Student: The target is desulfoferrodoxin, with this sequence: MEELFKKVNRVQDPTNLQGLEVKHAPVFRLPEVVKAGEPFTLKVTIGQTPHGMEGKHHIEWLDLYAGEVFLAHILFSPVLPRAEVEVPLVLDESTTLRARSLCNLHGVWEGTREVVVQ

The starting design is a 64-residue minibinder: GLKVIEIERKARADTFEEFERESNKLVNEVKKELDEQKAIAWQIIIMPKRHYVVVRAVGIKEEN

Computed backbone of the complex, before any changes:
């Protein structure tokens, strides 16, 4: 537990999630085609299925970046919300989306997704 | 039944220091309003814009 809070925990192999990654890896959903300058919706879920949100064990927040550009910080109340968010975005060029989330028991977890912008 | 609460606030912010200060202020104001409206659940999104910070909340309350 203490070690998990001393660093950002990163998914080792996004095609083969292991252990705590299964519940904590950010999962990105976006359109197959992203065109420069055109809005699209990004959906981010924490975990392969949404992480639980119980008062004793839940996701507190989620950060989103496109490359070095900060996009949003999302805060969640516990219990009723799902550990997921939809965010409208506009991208002008190909980039790596990056998400970090805080689990109150298991630390900060980061995942990335390459986006090709046409 | 359940009623949706929607709150959006924004403030001018041109520097990182202003963004931090204004976002914290707006989040606190939004949380206070959610509490005053008896929200039982919420999500708060903080977004930087070119010259502003935008704080948006969606909450749920029980309506008697």
């Amino acid at each position: 537990m203490e070690e998990l809070f001393k660093k950002v925990n990163r998914v080792q192999d996004p095609t083969n999630l292991q252990g705590l990654e299964v519940k904590h890896a950010p999962v990105f959903r976006l359109p197959e085609v992203v065109k420069a300058g055109e809005p699209f919706t990004l959906k981010v879920t924490i975990g392969q299925t949404p992480h639980g949100m119980e008062g004793k064990h839940h996701i507190e927040w989620l950060d989103l970046y496109a490359g070095e550009v900060f996009l949003a910080h999302i805060l969640f109340s516990p219990v009723l919300p799902r550990a997921e968010v939809e965010v409208p975005l506009v991208l002008d060029e190909s980039t790596t989306l990056r998400a970090r989330s805080l689990c109150n028991l298991h630390g900060v977890w980061e995942g990335t997704r390459e986006v090709v912008v046409q | 039944g359940l009623k949706v609460i929607e709150i959006e606030r924004k403030a001018r912010a041109d520097t990182f220091e202003e963004f931090e200060r204004e976002s914290n202020k707006l989040v606190n104001e939004v949380k206070k309003e959610l509490d005053e409206q008896k929200a039982i659940a919420w999500q708060i999104i903080i977004m930087p814009k070119r010259h502003y910070v935008v704080v948006r909340a969606v909450g749920i309350k029980e309506e008697n």

Where do they meet?

Tutor: Every structure and binding outcome here is a computational prediction, not a measurement. The binder's second strand pairs with a target strand: Trp42, Ile44 and Ile46 form backbone hydrogen bonds with target Ser77, Leu75 and His73, respectively. At one end, binder Phe19 and Pro48 rest against target Phe70. At the other, binder Ile40 and Ala41 meet the target loop carrying Leu80 and Pro81.

Student: What happens with Lys61 to Arg in the binder?

Tutor: Predicted binding is essentially unchanged. Neither positively charged side chain keeps hold of the target from this third-strand position, and the starting sequence remains the working design.

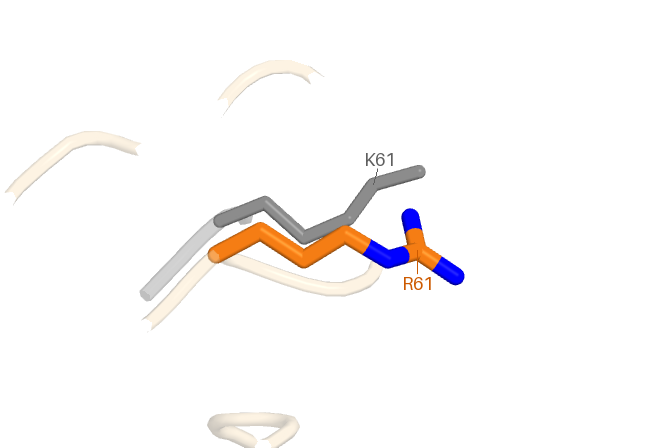
Lys61 to Arg, with the old side chain gray and the new one orange; target residues, blue in close-ups, are too distant to appear here. Each close-up shows one of several predicted models, with close polar atoms joined by dashes; some don't hold up in repeat predictions, and the text doesn't count them.

Student: What about Phe19 to Leu, Val27 to Ser, Gln43 to Arg and Met47 to Tyr together?

Tutor: That variant is predicted to impair binding severely, and it has no reliable placement on the target. Binder Gln43 normally lies against target Ile74, Phe76 and Val85 while hydrogen bonding to the target's Glu84 backbone. A charged arginine may suit those nonpolar surroundings poorly, but any of the four replacements could contribute.

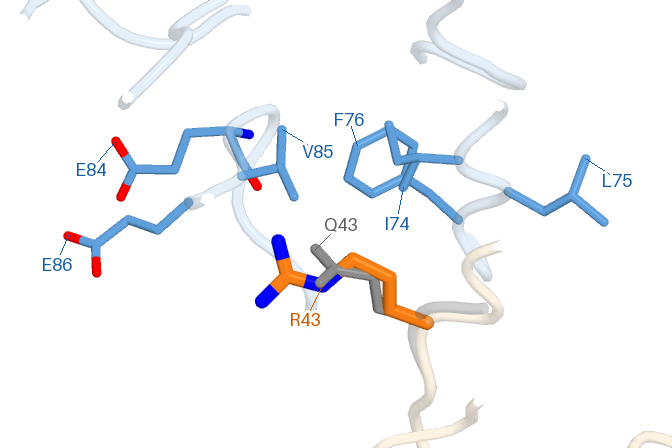
Gln43 to Arg, superimposed on the earlier pose, near target Ile74, Phe76, Glu84 and Val85.

Student: And Trp42 to Tyr alone?

Tutor: It is predicted to diminish binding. Tryptophan spreads across target Leu75, Phe76 and Ser77, whereas the tyrosine variant's position is uncertain. The smaller ring probably covers that stretch less well, and Trp42 stays.

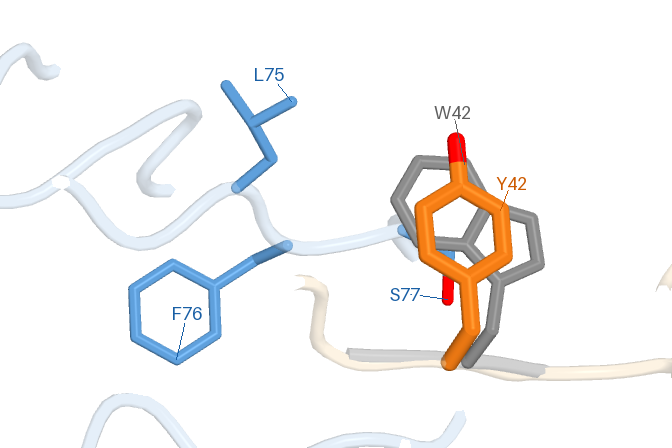
Trp42 to Tyr beside target Leu75, Phe76 and Ser77.

Student: How does Ala41 to Gly fare next door?

Tutor: It is predicted to improve binding and enters the working design. Alanine presses against target Leu80 and Pro81, while glycine only grazes target Ser77 and Leu80. Less contact does not explain a gain, though a more flexible backbone might let the strand settle beside the loop.

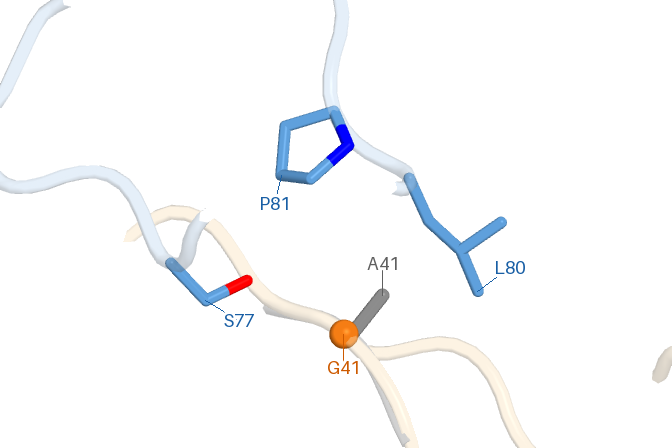
Ala41 to Gly near target Ser77, Leu80 and Pro81.

Student: What does Glu8 to Arg do?

Tutor: It is predicted to be harmless, with no benefit, so it is not kept. This first-strand position has no lasting target contact with either charge.

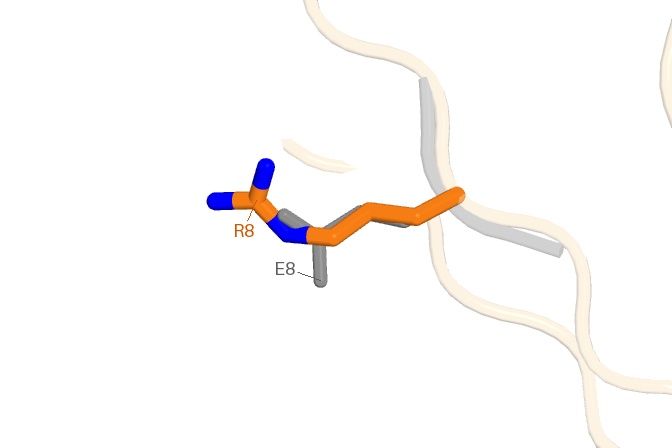
Glu8 to Arg, with no target residue close enough to show.

Student: Suppose we combine Gln43 to Ile, Ile44 to Tyr, Met47 to Tyr and Pro48 to Ile.

Tutor: The variant scores far below the working design, and no dependable complex emerges. The original residues supply hydrogen bonds to the backbone of target Glu84 and Leu75, plus contact with target Phe70. Isoleucine cannot reproduce glutamine's side-chain hydrogen bond, but that is only one possible cause.

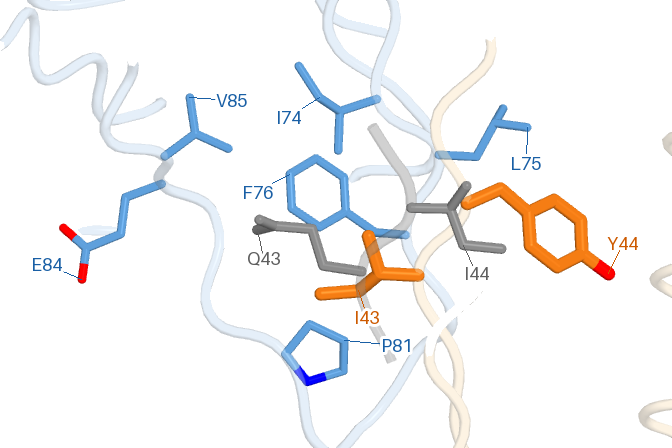
Gln43 to Ile and Ile44 to Tyr near target Leu75, Phe76, Glu84 and Val85.

Student: And Lys49 to Asp?

Tutor: This replacement is predicted to boost binding and is carried forward with Gly41. Neither side chain engages the target steadily. Along the same strand, however, binder Met47 now rests on target Ala72, while binder Ile45 loses a contact with target Val85. The charge reversal may act indirectly; the contacts leave the reason open.

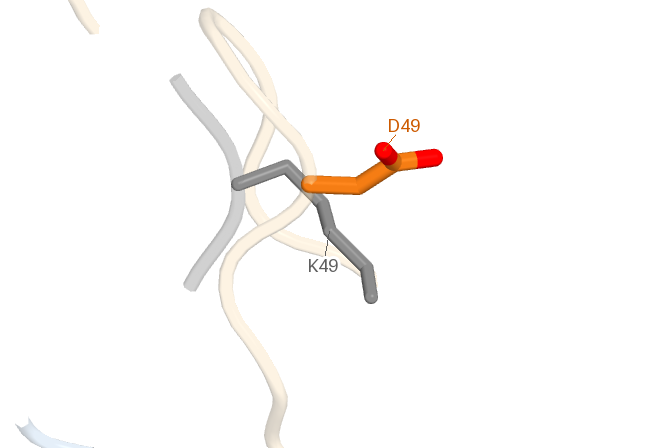
Lys49 to Asp, with no target residue within drawing distance.

Student: What about Ile45 to Glu?

Tutor: It is predicted to be very harmful. Isoleucine sits against target Ile74, and with glutamate the binder finds no convincing arrangement. Burying a carboxylate beside a hydrocarbon side chain means stripping away its water, a likely source of the penalty.

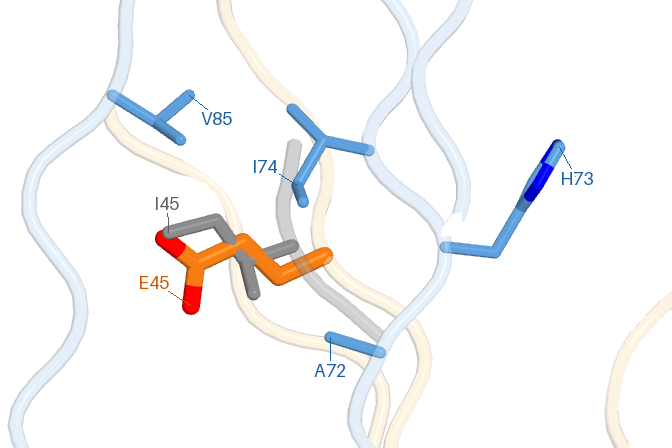
Ile45 to Glu beside target Ile74 and Val85.

Student: How does Trp42 to Tyr behave now that Gly41 and Asp49 are present?

Tutor: It again scores below the working design. Tyrosine keeps the hydrogen bonds and contact with target Ser77 but loses the packing against target Leu75 and Phe76. That suggests tryptophan's broad double ring adds something that strand pairing alone cannot.

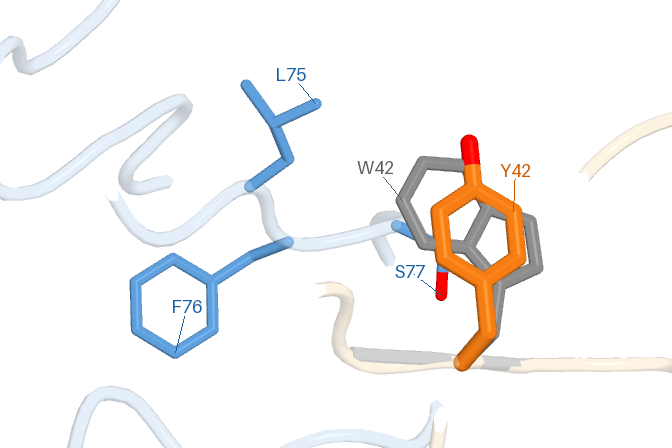
Trp42 to Tyr with target Leu75, Phe76 and Ser77.

Student: What comes of Lys3 to Glu, Ile40 to Asp, Ile45 to Tyr and Val58 to Leu?

Tutor: Together they are predicted to be helpful, and all four join the working design. Tyr45 reaches both Ile74 and Val85 on the target, where isoleucine reaches only Ile74, although binder Gln43 gives up its own Ile74 contact. Asp40 largely releases target Leu80, but binder Ile60 and Glu62 now meet it, with Ile60 also touching target Pro81. Binder positions 3 and 58 stay out of steady contact. Wider coverage by the aromatic ring and the rearranged loop contacts are both plausible reasons, but no replacement is isolated.

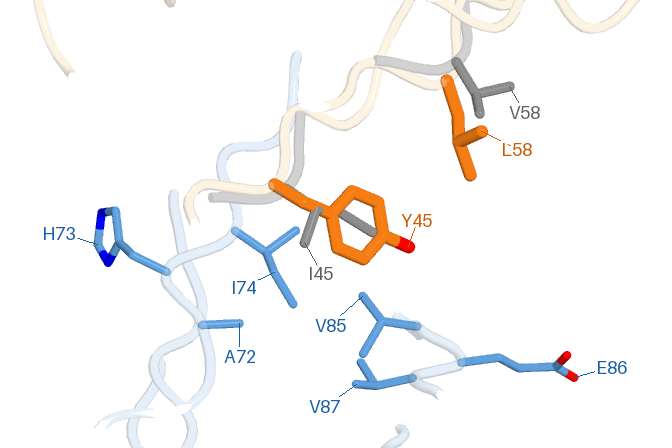
Ile45 to Tyr and Val58 to Leu, with target Ile74, Val85 and their neighbors.

Student: And Tyr52 to His?

Tutor: It scores about level with the working design, which keeps Tyr52. Neither ring makes a persistent target contact from this spot on the third strand.

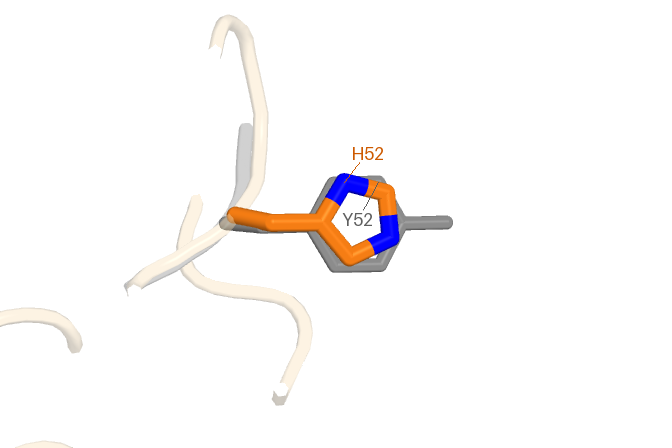
Tyr52 to His, with no target residue near enough to draw.

Student: How about Phe19 to Ile, Trp42 to Val, Ile46 to Ser and Met47 to Tyr?

Tutor: The combination is predicted to diminish binding sharply, leaving the binder's placement unresolved. It removes the rings lying on target Phe70 and Leu75 through Ser77, shrinks the side chain against target His73, and swaps the one against target Ala72. Lost nonpolar packing is a reasonable guess, with each replacement's share unknown.

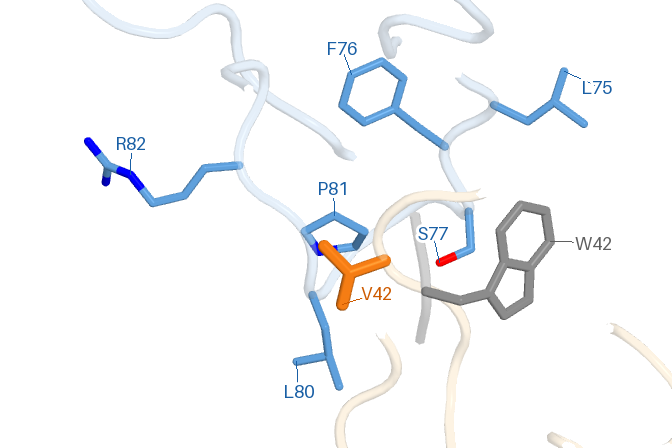
Trp42 to Val, overlaid on the earlier pose, near target Leu75, Phe76, Ser77 and Leu80.

Student: What if we make Asp40 to Ile, Gly41 to Ala, Tyr45 to Ile and Ile60 to Val?

Tutor: That variant scores far below the working design. The first three restore starting residues, so Ile40 and Ala41 regain the target loop, and binder Gln43 returns to target Ile74. But Ile45 misses target Val85, Val60 loses target Leu80 and Pro81, and binder Glu62 also leaves Leu80. The loop may be better met from the third strand, though the simultaneous change at 45 clouds that reading.

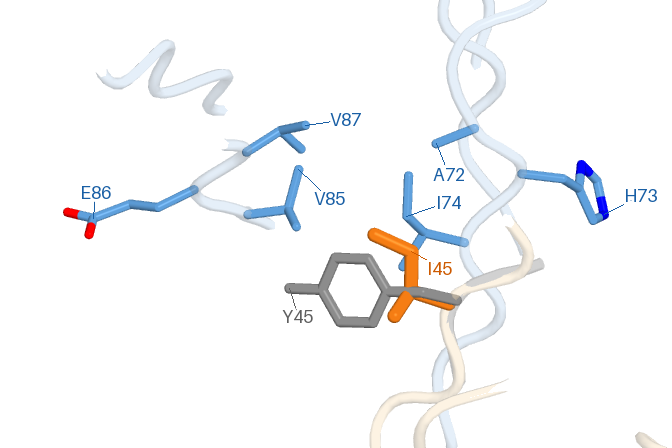
Tyr45 to Ile near target Ile74 and Val85.

Student: What does Phe19 to Tyr do by itself?

Tutor: It is predicted to impair binding greatly. Phenylalanine reaches from the binder's helix to lie against target Phe70, which tyrosine merely brushes. Binder Ile44 also loses its packing against target Leu75. The added hydroxyl may be too polar or bulky here, disturbing the fit beyond its own position.

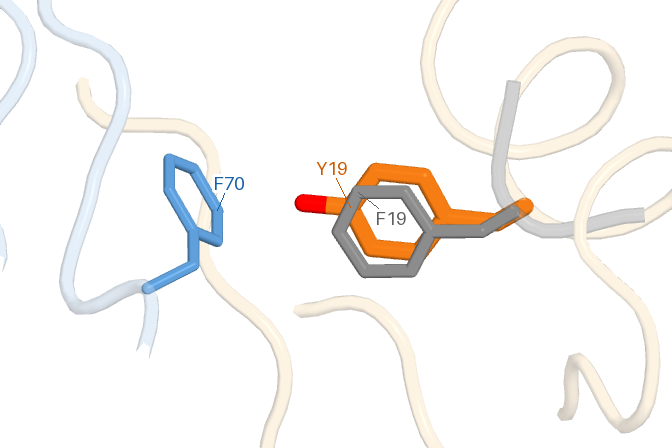
Phe19 to Tyr beside target Phe70.

Student: And Phe19 to Pro, Gln43 to Trp, Ile46 to Ala and Ile60 to Thr?

Tutor: These are predicted to be very harmful together, with no trustworthy bound structure. The replaced residues touch target Phe70, Phe76, His73 and the Leu80 loop, spanning the whole site. Proline could also strain the helix, but the effects cannot be separated.

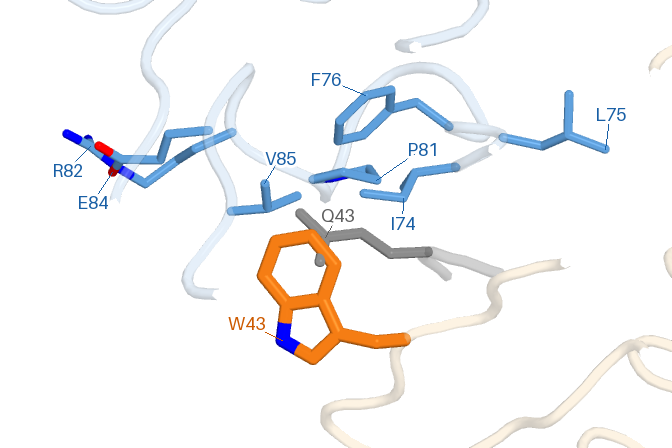
Gln43 to Trp near target Ile74, Phe76, Glu84 and Val85.

Student: What about Asp40 to Lys, Gly41 to Glu, Tyr45 to Glu and Pro48 to Val?

Tutor: The set is predicted to diminish binding steeply, and where the binder sits becomes unclear. Glutamate again takes the position facing target Ile74 and Val85, consistent with its poor result alone. Changing charges beside target Leu80 and removing the proline against target Phe70 may add to the cost.

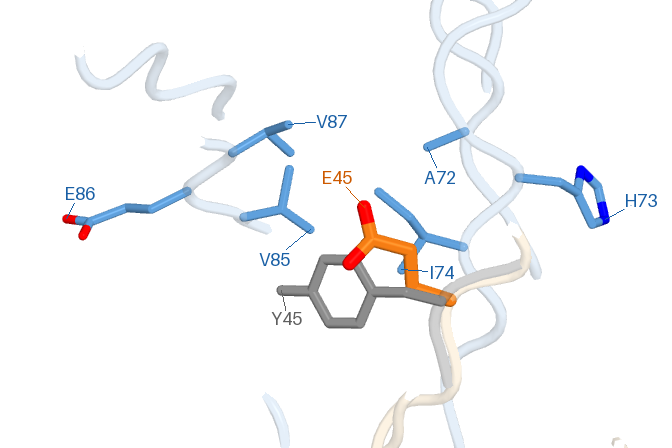
Tyr45 to Glu, placed on the earlier pose, near target Ile74 and Val85.

Student: How does Ile44 to Thr compare?

Tutor: It scores far below the working design. The backbone hydrogen bond with target Leu75 survives, but the packing against that leucine disappears. Both residues are branched and suit strands, so the loss probably reflects threonine's smaller, more polar side chain.

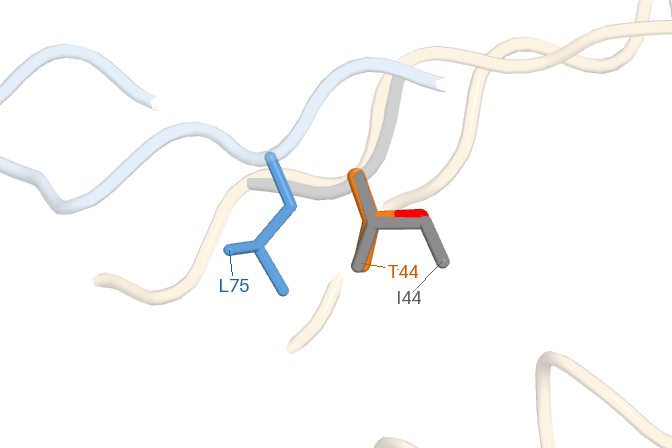
Ile44 to Thr beside target Leu75.

Student: And Gln43 to Val, Ile44 to Trp, Tyr45 to Ile and Pro48 to Leu?

Tutor: They are predicted to impair binding heavily, and the variant has no well-defined docking position. The original residues meet target Phe76, Glu84, Leu75, Ile74, Val85 and Phe70. No single culprit stands out, but every newcomer is hydrophobic, suggesting that nonpolar character is insufficient without the matching shape.

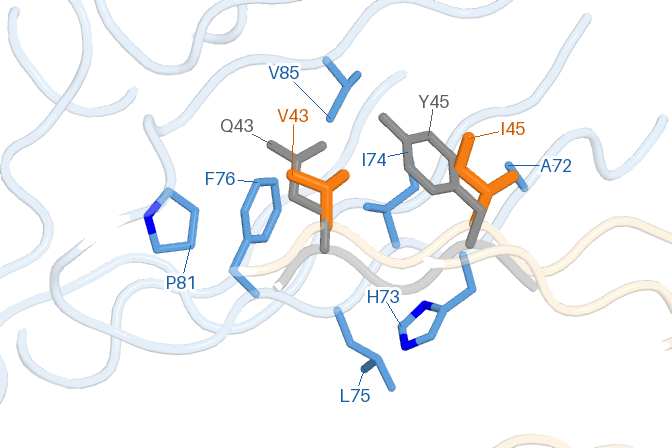
Gln43 to Val and Tyr45 to Ile, overlaid on the earlier pose, near target Ile74, Phe76 and Val85.

Student: Which design is best overall?

Tutor: The one carrying Lys3 to Glu, Ile40 to Asp, Ala41 to Gly, Ile45 to Tyr, Lys49 to Asp and Val58 to Leu. It scores far above the start, and its interface is predicted with confidence: GLEVIEIERKARADTFEEFERESNKLVNEVKKELDEQKADGWQIYIMPDRHYVVVRALGIKEEN

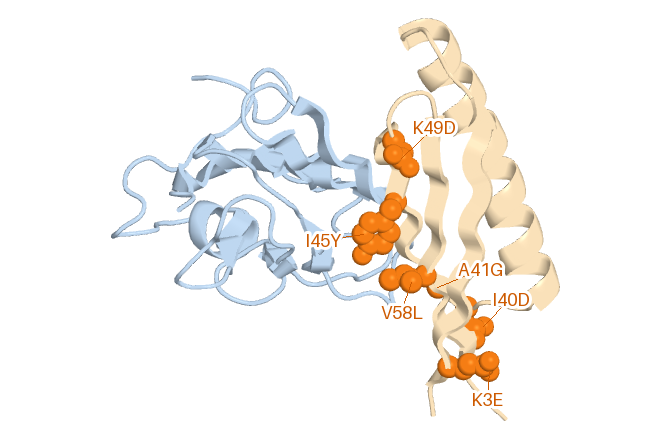
The final complex, with the target pale blue, the binder pale orange and side chains that differ from the start as orange spheres.

Student: So what does this target want from a binder?

Tutor: The predictions favor a strand paired with target His73, Leu75 and Ser77 and backed by closely fitting side chains. Single replacements support phenylalanine at binder position 19 against target Phe70, a broad tryptophan at 42, and a nonpolar isoleucine at 44 against target Leu75. Position 45 favors a largely hydrophobic residue, with tyrosine spanning target Ile74 and Val85 in the best design. Glycine at 41 and aspartate at 49 are also favored, for less obvious reasons.

Binder Gln43 adds a hydrogen bond to the target's Glu84 backbone, while binder Ile46, Met47, Pro48 and Ile60 supply nonpolar packing. These are only varied in groups, and Glu62, which touches the target loop, is never varied, so their individual importance is less certain. The predictions argue against glutamate at 45, a smaller ring at 42, a hydroxyl at 19 or 44, and wholesale replacement of the pairing strand's side chains.